The target is bacterial bS16, a protein of the small ribosomal subunit. Its site spans strands, loops and a stretch of helix, mixing positively charged side chains with aromatic and other nonpolar ones.

Target sequence: MVTIRLTRGGAKKRPFYQIVVADSRSPRDGRFIERIGFFNPLAAGQAERLRLDVAKVDAWVAKGADLSDRVASLVKEARKAA

Starting design, an 88-residue helical minibinder: NLEKFFKSKLKEFEEVVENTDDYEEIDTAAIAAIAPYLVLEEKGEDGEELVKLMPQNVVDKFKQILSELDEEEKENLKEMMKEVLKNQ

Predicted complex (target, then binder):
């Protein structure tokens, strides 16, 4: 089953979490199919907190992908900011 | 300011751990608290003392996630936290 979830993987001065499409059986911080955004839980000031390609989210969900609870809330946040 | 930010994030982490078993919610709350913790420890201030004030099960979870981070991840978190402090 395919899921959209968070993975640790930020590099220096980059957001700490990537938002990825992955096989749900894959290790949480392992291989993934596609990166579709990022989430920075420490963002302040002008630093970008969330970037998420909601069109890609919708496309993957239409193909049967599942969303983690956290990603579902981030999708709602991203739609309101659009 | 750093210590106040850290205490706030520890409280949020404790609440998350006590109210859910969801890995992503726990991990994200932990990371938000670990970042200021690492900066405090780097400055020679005893962030561990504040961590120990939480219930033991919450302390155990904090330390588990902290131990999962490699040095590159820890350095990234410290740099991000210092940037947050600079932009206040």
């Amino acid at each position: 089953m395919v899921t959209i979830r968070l993975t640790r993987g930020g590099a220096k001065k980059r957001p700490f979490y990537q938002i990825v499409v992955a096989d749900s059986r894959s290790p949480r911080d392992g291989r993934f199919i596609e990166r579709i955004g990022f989430f920075n839980p420490l963002a302040a000031g002008q630093a970008e907190r969330l970037r998420l390609d909601v069109a890609k989210v919708d496309a993957w969900v239409a193909k049967g992908a599942d969303l983690s609870d956290r990603v579902a809330s981030l999708v709602k946040e991203a739609r309101k900011a659009a | 300011n750093l210590e106040k930010f850290f205490k706030s994030k520890l409280k949020e982490f404790e609440e998350v751990v006590e109210n859910t078993d969801d890995y992503e919610e726990i991990d994200t709350a932990a990371i938000a608290a670990i970042a200021p913790y690492l900066v405090l420890e780097e400055k020679g201030e005893d962030g561990e003392e504040l961590v120990k004030l939480m219930p033991q099960n919450v302390v155990d979870k904090f330390k588990q996630i902290l131990s999962e981070l490699d040095e590159e991840e820890k350095e990234n978190l410290k740099e991000m936290m210092k940037e947050v402090l600079k932009n206040q």

All structures and binding effects described here are computed, not measured.

Q: In the binder, Tyr23 of helix 2 rests against target Arg28, and Met80 of helix 5 against target Pro15, Phe16 and Leu42. What do Tyr23Ser and Met80Arg do?

A: They are predicted to weaken binding, so the starting design remains the incumbent, the best so far. Ser23 makes no lasting contact, and Arg80 only grazes Leu42. Lost packing at either position could be responsible.

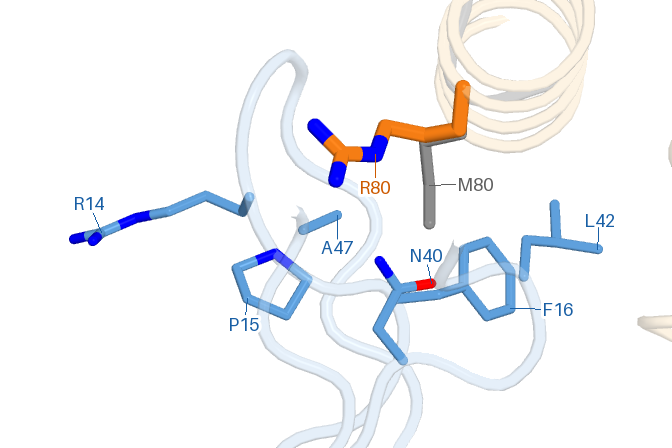
Met80Arg near target Pro15, Phe16 and Leu42, with the old side chain gray, the new one orange and target residues blue. These views use one predicted model apiece and draw its polar contacts as dashes; some don't hold up in repeat predictions, and the text doesn't count them.

Q: Binder Thr28, in helix 2, touches target Tyr17. Binder Asn76, in helix 5, touches target Lys12 and hydrogen-bonds to the backbone of Gly10 and Lys13. How do Thr28Glu and Asn76Ser fare?

A: The modelled interface improves, and both replacements are kept. Glu28 forms a salt bridge with target Arg70, lies against Phe39 and Pro41, and makes a backbone hydrogen bond to Tyr17. Ser76 still bonds to Lys13. A longer, acidic side chain plausibly suits Arg70, although binder Glu25 loses its own bridge to that arginine.

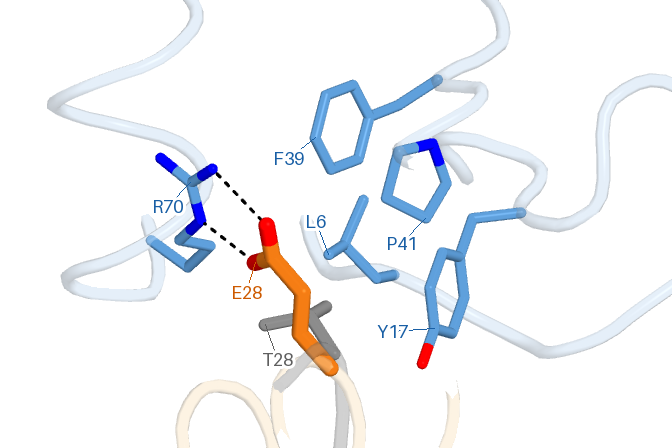
Thr28Glu among target Tyr17, Phe39, Pro41 and Arg70.

Q: Along binder helix 5, Leu77 contacts target Phe16, Met80 contacts Arg14, Phe16 and Leu42, and Val84 contacts Leu42. What follows from Leu77Met, Met80Asn and Val84Leu?

A: A predicted loss, and the incumbent stays. Met77 reaches Phe16 and Leu42 and Leu84 meets target Ala44, but Asn80 retains only Leu42. Short, polar asparagine probably covers this nonpolar patch poorly.

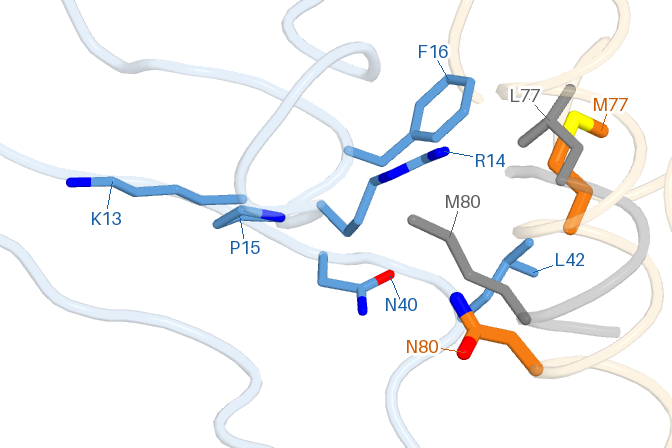
Met80Asn and Leu77Met beside target Arg14, Phe16 and Leu42.

Q: Binder Glu25 in helix 2 and Leu50 in helix 3 have no stable target partner, while Asn87 in helix 5 touches target Ala44. What about Glu25Tyr, Leu50Ile and Asn87His?

A: Predicted affinity rises, and all three join the incumbent. Tyr25 lies against target Asp69 and Arg70 and hydrogen-bonds to Ser73. His87 touches target Gly45, and Ile50 stays out of contact. Tyrosine's ring and hydroxyl seem the likeliest contributors, though this step does not isolate them.

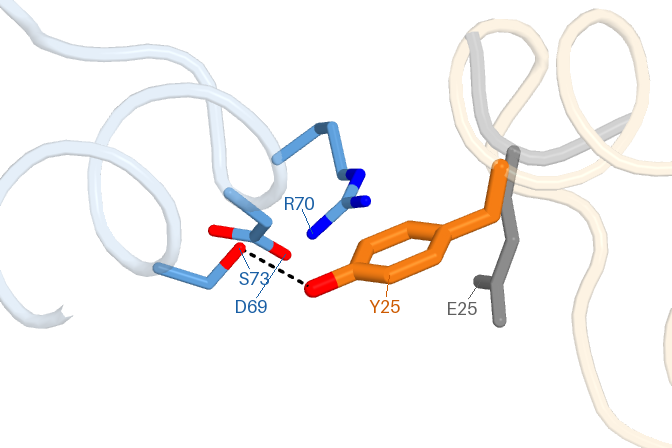
Glu25Tyr beside target Asp69, Arg70 and Ser73.

Q: Binder Tyr23 leans on target Arg28. Its helix 2 neighbour Glu24 touches target Arg5 and Leu6, hydrogen-bonding to Ser68 and the Leu6 backbone. What happens with Tyr23Gln and Glu24Tyr?

A: Computed binding goes down sharply, and the pair is discarded. The binder can no longer be placed reliably, so its contacts are unknown. A bulky ring may be unable to reproduce glutamate's hydrogen bonds.

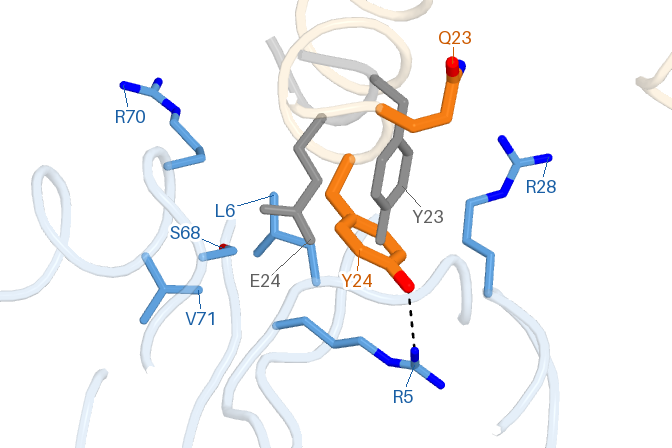
Glu24Tyr and Tyr23Gln near target Arg5, Leu6, Arg28 and Ser68.

Q: Binder Phe13, in helix 1, has no steady target contact. Ser76 now bonds to the backbone of target Ala11, and Met80 covers target Phe16 and Leu42. Where do Phe13Ala, Ser76Ile and Met80Gln lead?

A: To a large predicted loss, so none is kept. Ile76 touches target Pro15, Gln80 holds only Leu42, and binder Ile31 and Glu73 also leave Phe16. Uncovering that ring may be costly, and removing Phe13 might disturb the binder's own packing.

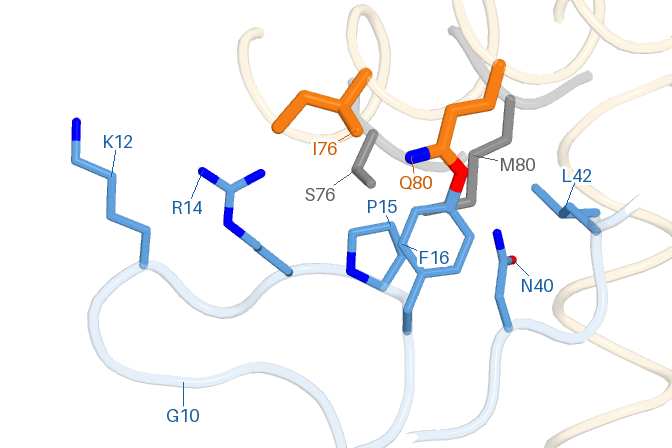
Met80Gln and Ser76Ile near target Pro15, Phe16 and Leu42.

Q: In binder helix 2, Asp27 forms a salt bridge with target Arg8 and hydrogen-bonds to Tyr17, while Ala32 has no regular partner. What is the effect of Asp27Glu and Ala32Ile?

A: Computed binding goes up, giving a new incumbent. Glu27 bridges to both Arg8 and Arg28 of the target and still bonds to Tyr17. Ile32 meets target Pro41, and binder Glu73 takes over from Glu68 in pairing with Arg8. Extra reach with similar chemistry may help at either replaced position.

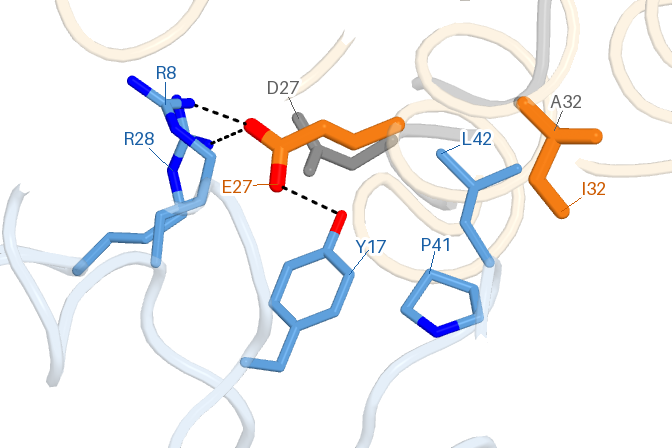
Asp27Glu and Ala32Ile with target Arg8, Tyr17, Arg28 and Pro41.

Q: Binder Glu28 pairs with target Arg70 and contacts Tyr17, Phe39 and Pro41. Binder Glu73, in helix 5, pairs with target Arg8. How do Glu28Thr and Glu73Asp compare?

A: Predicted affinity falls steeply, and the incumbent stands. Thr28 touches Tyr17 and Phe39 but loses Pro41 and offers Arg70 only a hydrogen bond. Asp73 keeps the Arg8 bridge and adds another to target Lys13, so suspicion falls mainly on the lost charge and reach at position 28.

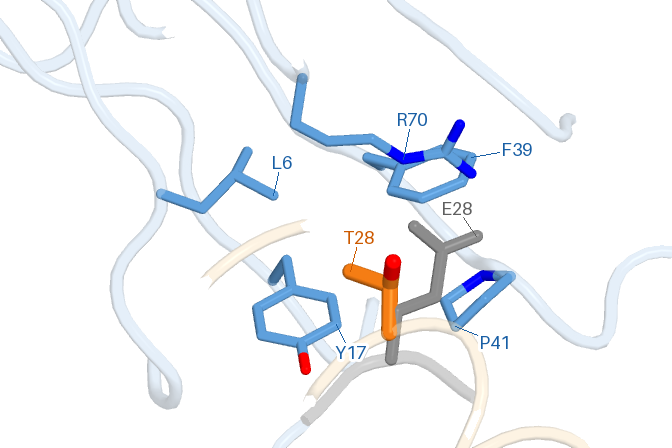
Glu28Thr among target Tyr17, Phe39, Pro41 and Arg70.

Q: Binder Glu24 bonds to target Leu6 and Ser68 and lies against Arg70, while Leu69, in a binder loop, touches target Arg8. What comes of Glu24Arg and Leu69Lys?

A: The modelled interface deteriorates badly, and both are dropped. No trustworthy bound arrangement emerges. Each replacement puts positive charge beside a target arginine, so repulsion may add to the loss of glutamate's hydrogen bonds.

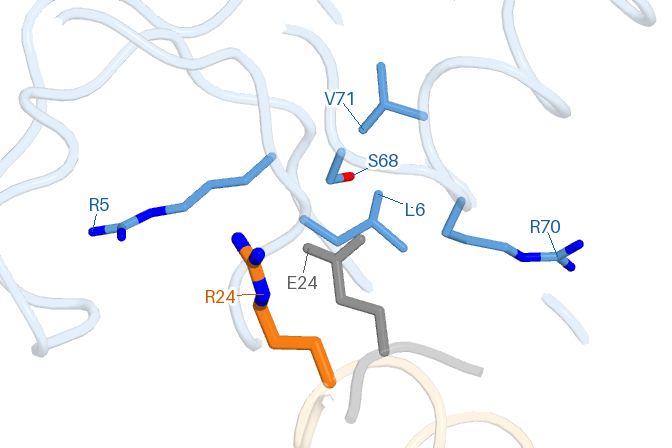
Glu24Arg near target Arg5, Leu6, Ser68 and Arg70.

Q: The next step changes the same two binder residues, plus Glu72 in helix 5, which brushes target Lys12 and Lys13. What do Glu24Ile, Leu69Phe and Glu72Lys bring?

A: A large predicted loss, leaving the incumbent in place. The binder's position is uncertain. Isoleucine's side chain cannot hydrogen-bond, and Lys72 might repel the target lysines.

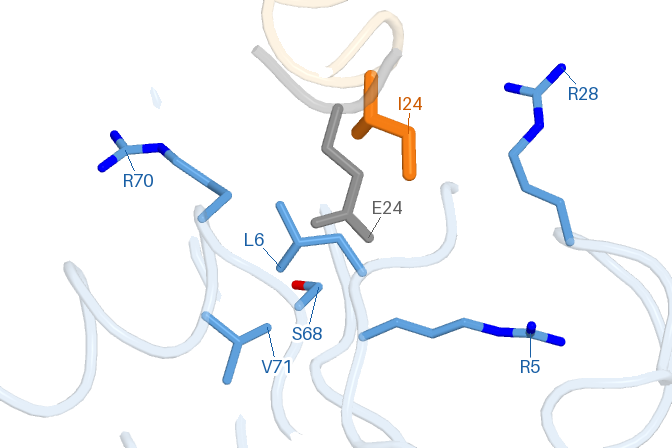
Glu24Ile, overlaid on the incumbent's pose, near target Leu6, Ser68 and Arg70.

Q: In binder helix 2, Glu24 bonds to target Leu6 and Ser68, Tyr25 contacts Asp69, Arg70 and Ser73, and Ala35 grazes Leu42. How does the design respond to Glu24Tyr, Tyr25Lys and Ala35Ile?

A: They are predicted to weaken binding greatly and are set aside. No dependable pose remains to inspect, but giving up the hydrogen bonds of both Glu24 and Tyr25 is a plausible cause.

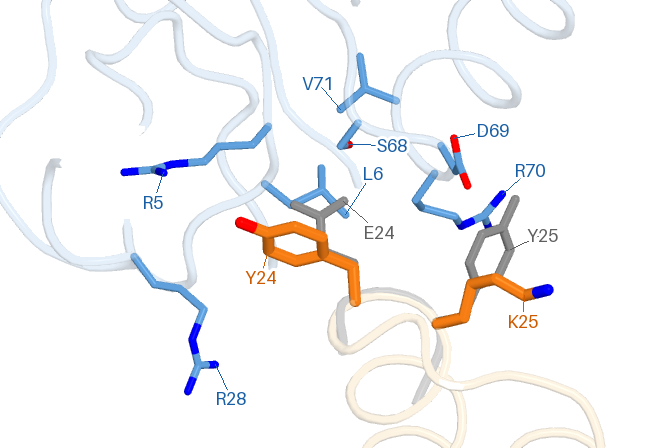
Glu24Tyr and Tyr25Lys, overlaid on the incumbent's pose, near target Leu6, Ser68, Asp69 and Arg70.

Q: Binder Glu24 and Tyr25 start from those same contacts, and Val84 rests on target Ala44. What about Glu24Ile, Tyr25Trp and Val84Leu?

A: Computed binding goes far down, and nothing carries forward. Again the binder finds no convincing placement. Added nonpolar bulk apparently cannot stand in for the polar contacts here.

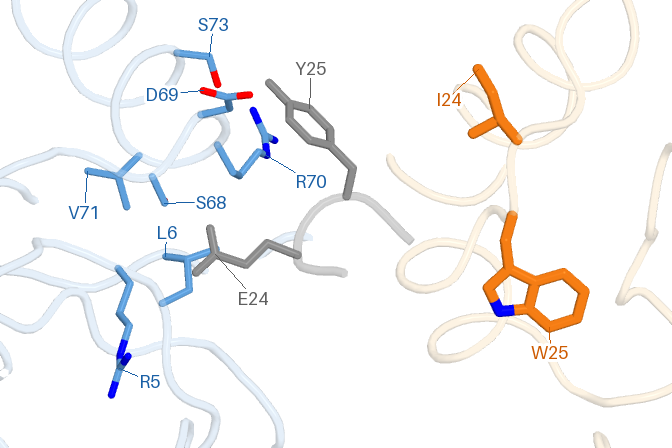
Glu24Ile and Tyr25Trp, overlaid on the incumbent's pose, near target Leu6, Ser68, Arg70 and Ser73.

Q: Binder Tyr23 touches target Arg28, while binder Glu28 pairs with target Arg70 and contacts Tyr17, Phe39 and Pro41. What results from Tyr23Phe and Glu28Tyr?

A: Predicted affinity falls sharply, so the incumbent holds. Phe23 preserves the Arg28 contact. Tyr28 lies against Phe39, Pro41 and Arg70 but lacks the salt bridge and the bond to Tyr17. As with threonine, the missing negative charge probably matters.

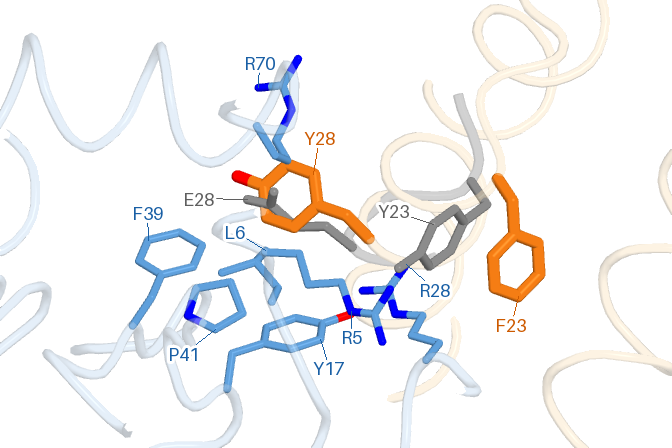
Glu28Tyr and Tyr23Phe with target Arg28, Phe39, Pro41 and Arg70.

Q: Binder Glu24 bonds to target Leu6 and Ser68, Glu28 bridges to target Arg70, and Ala35 skims target Leu42. How do Glu24Leu, Glu28Trp and Ala35Tyr fare?

A: The modelled interface deteriorates severely, and all three are rejected. The complex is too uncertain to read contacts from. Removing both acids near Arg70 likely sacrifices charge pairing and hydrogen bonding together.

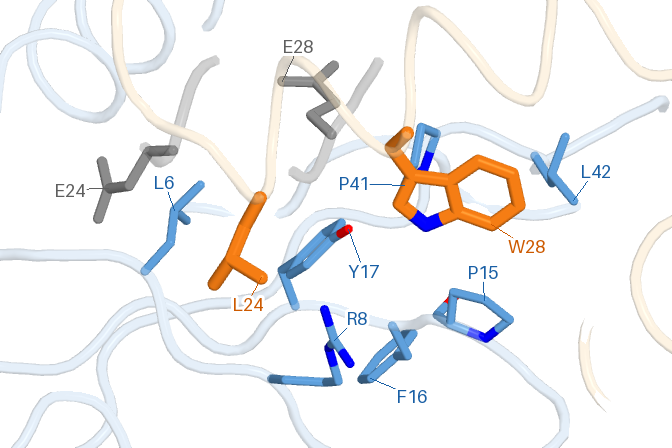
Glu24Leu and Glu28Trp with target Leu6, Arg8, Tyr17 and Pro41.

Q: Binder Leu69 sits against target Arg8, and Met80 against target Pro15, Phe16 and Leu42. What happens with Leu69Glu and Met80Trp?

A: The predicted loss is large, and neither is kept. Glu69 gains a salt bridge to Arg8, and Trp80 touches Leu42 and bonds to its backbone but leaves Pro15 and Phe16. The binder shifts, and its Glu24 loses the bonds to target Leu6 and Ser68. New local contacts seem not to repay that displacement.

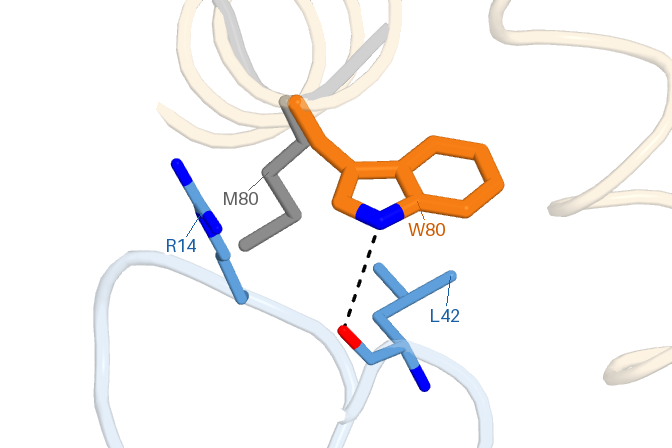
Met80Trp near target Arg14 and Leu42, with the old binder overlaid on the new pose.

Q: In binder helix 5, Glu73 pairs with target Arg8 and Ser76 now touches target Pro15. What do Glu73Ile and Ser76Met do?

A: They are predicted to weaken binding, and the incumbent remains. Both new side chains reach target Phe16, but the salt bridge disappears, binder Leu69 leaves Arg8, and binder Met80 leaves Pro15. The added packing probably fails to offset these losses.

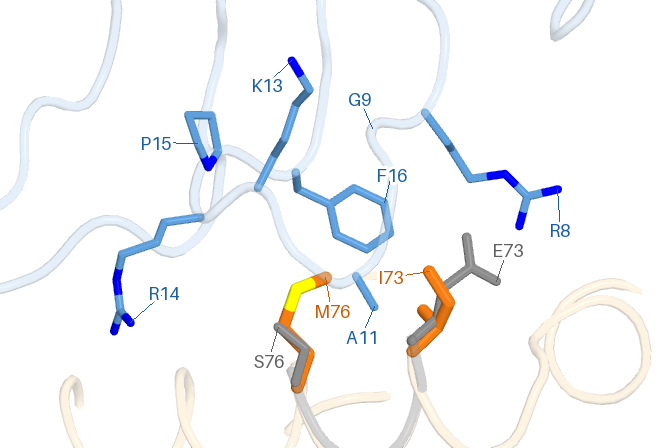
Ser76Met and Glu73Ile near target Arg8, Pro15 and Phe16.

The best design overall carries Glu25Tyr, Asp27Glu, Thr28Glu, Ala32Ile, Leu50Ile, Asn76Ser and Asn87His. It shows a large predicted gain over the start, with a confidently modelled interface.

Final sequence: NLEKFFKSKLKEFEEVVENTDDYEYIEEAAIIAIAPYLVLEEKGEDGEEIVKLMPQNVVDKFKQILSELDEEEKESLKEMMKEVLKHQ

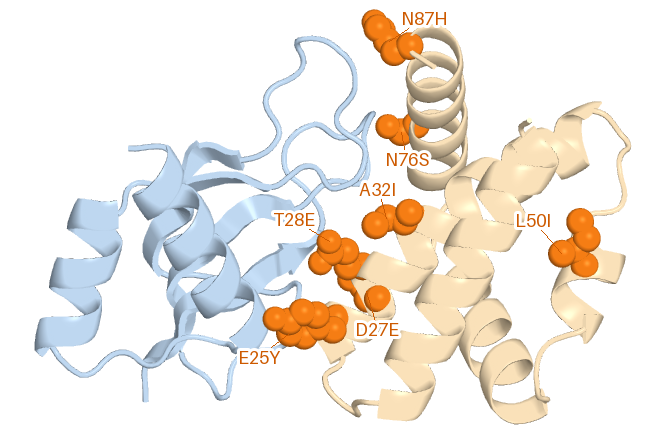
The final complex, with the target pale blue, the binder pale orange and side chains that differ from the start as orange spheres.

The predictions favor a binder with an acidic helix 2: Glu24 hydrogen-bonding to target Ser68 and the Leu6 backbone, Glu27 pairing with target Arg8 and Arg28, and Glu28 with target Arg70. Every variant lacking Glu24 loses a reliable pose, although that residue is never replaced alone. Around these acids, the favored design uses Tyr23 against target Arg28, Tyr25 along the target helix, and nonpolar Ile32 on target Pro41. In helix 5, it keeps Glu73 for target Arg8, a small serine at position 76, and flexible, nonpolar Met80 across target Pro15, Phe16 and Leu42.

Because the replacements come in groups, the cautions are inferences. The predictions argue against trading the binder's glutamates at 24, 28 and 73 for neutral side chains, placing positive charge near the target's arginines, and putting a polar, charged or much bulkier residue at binder position 80.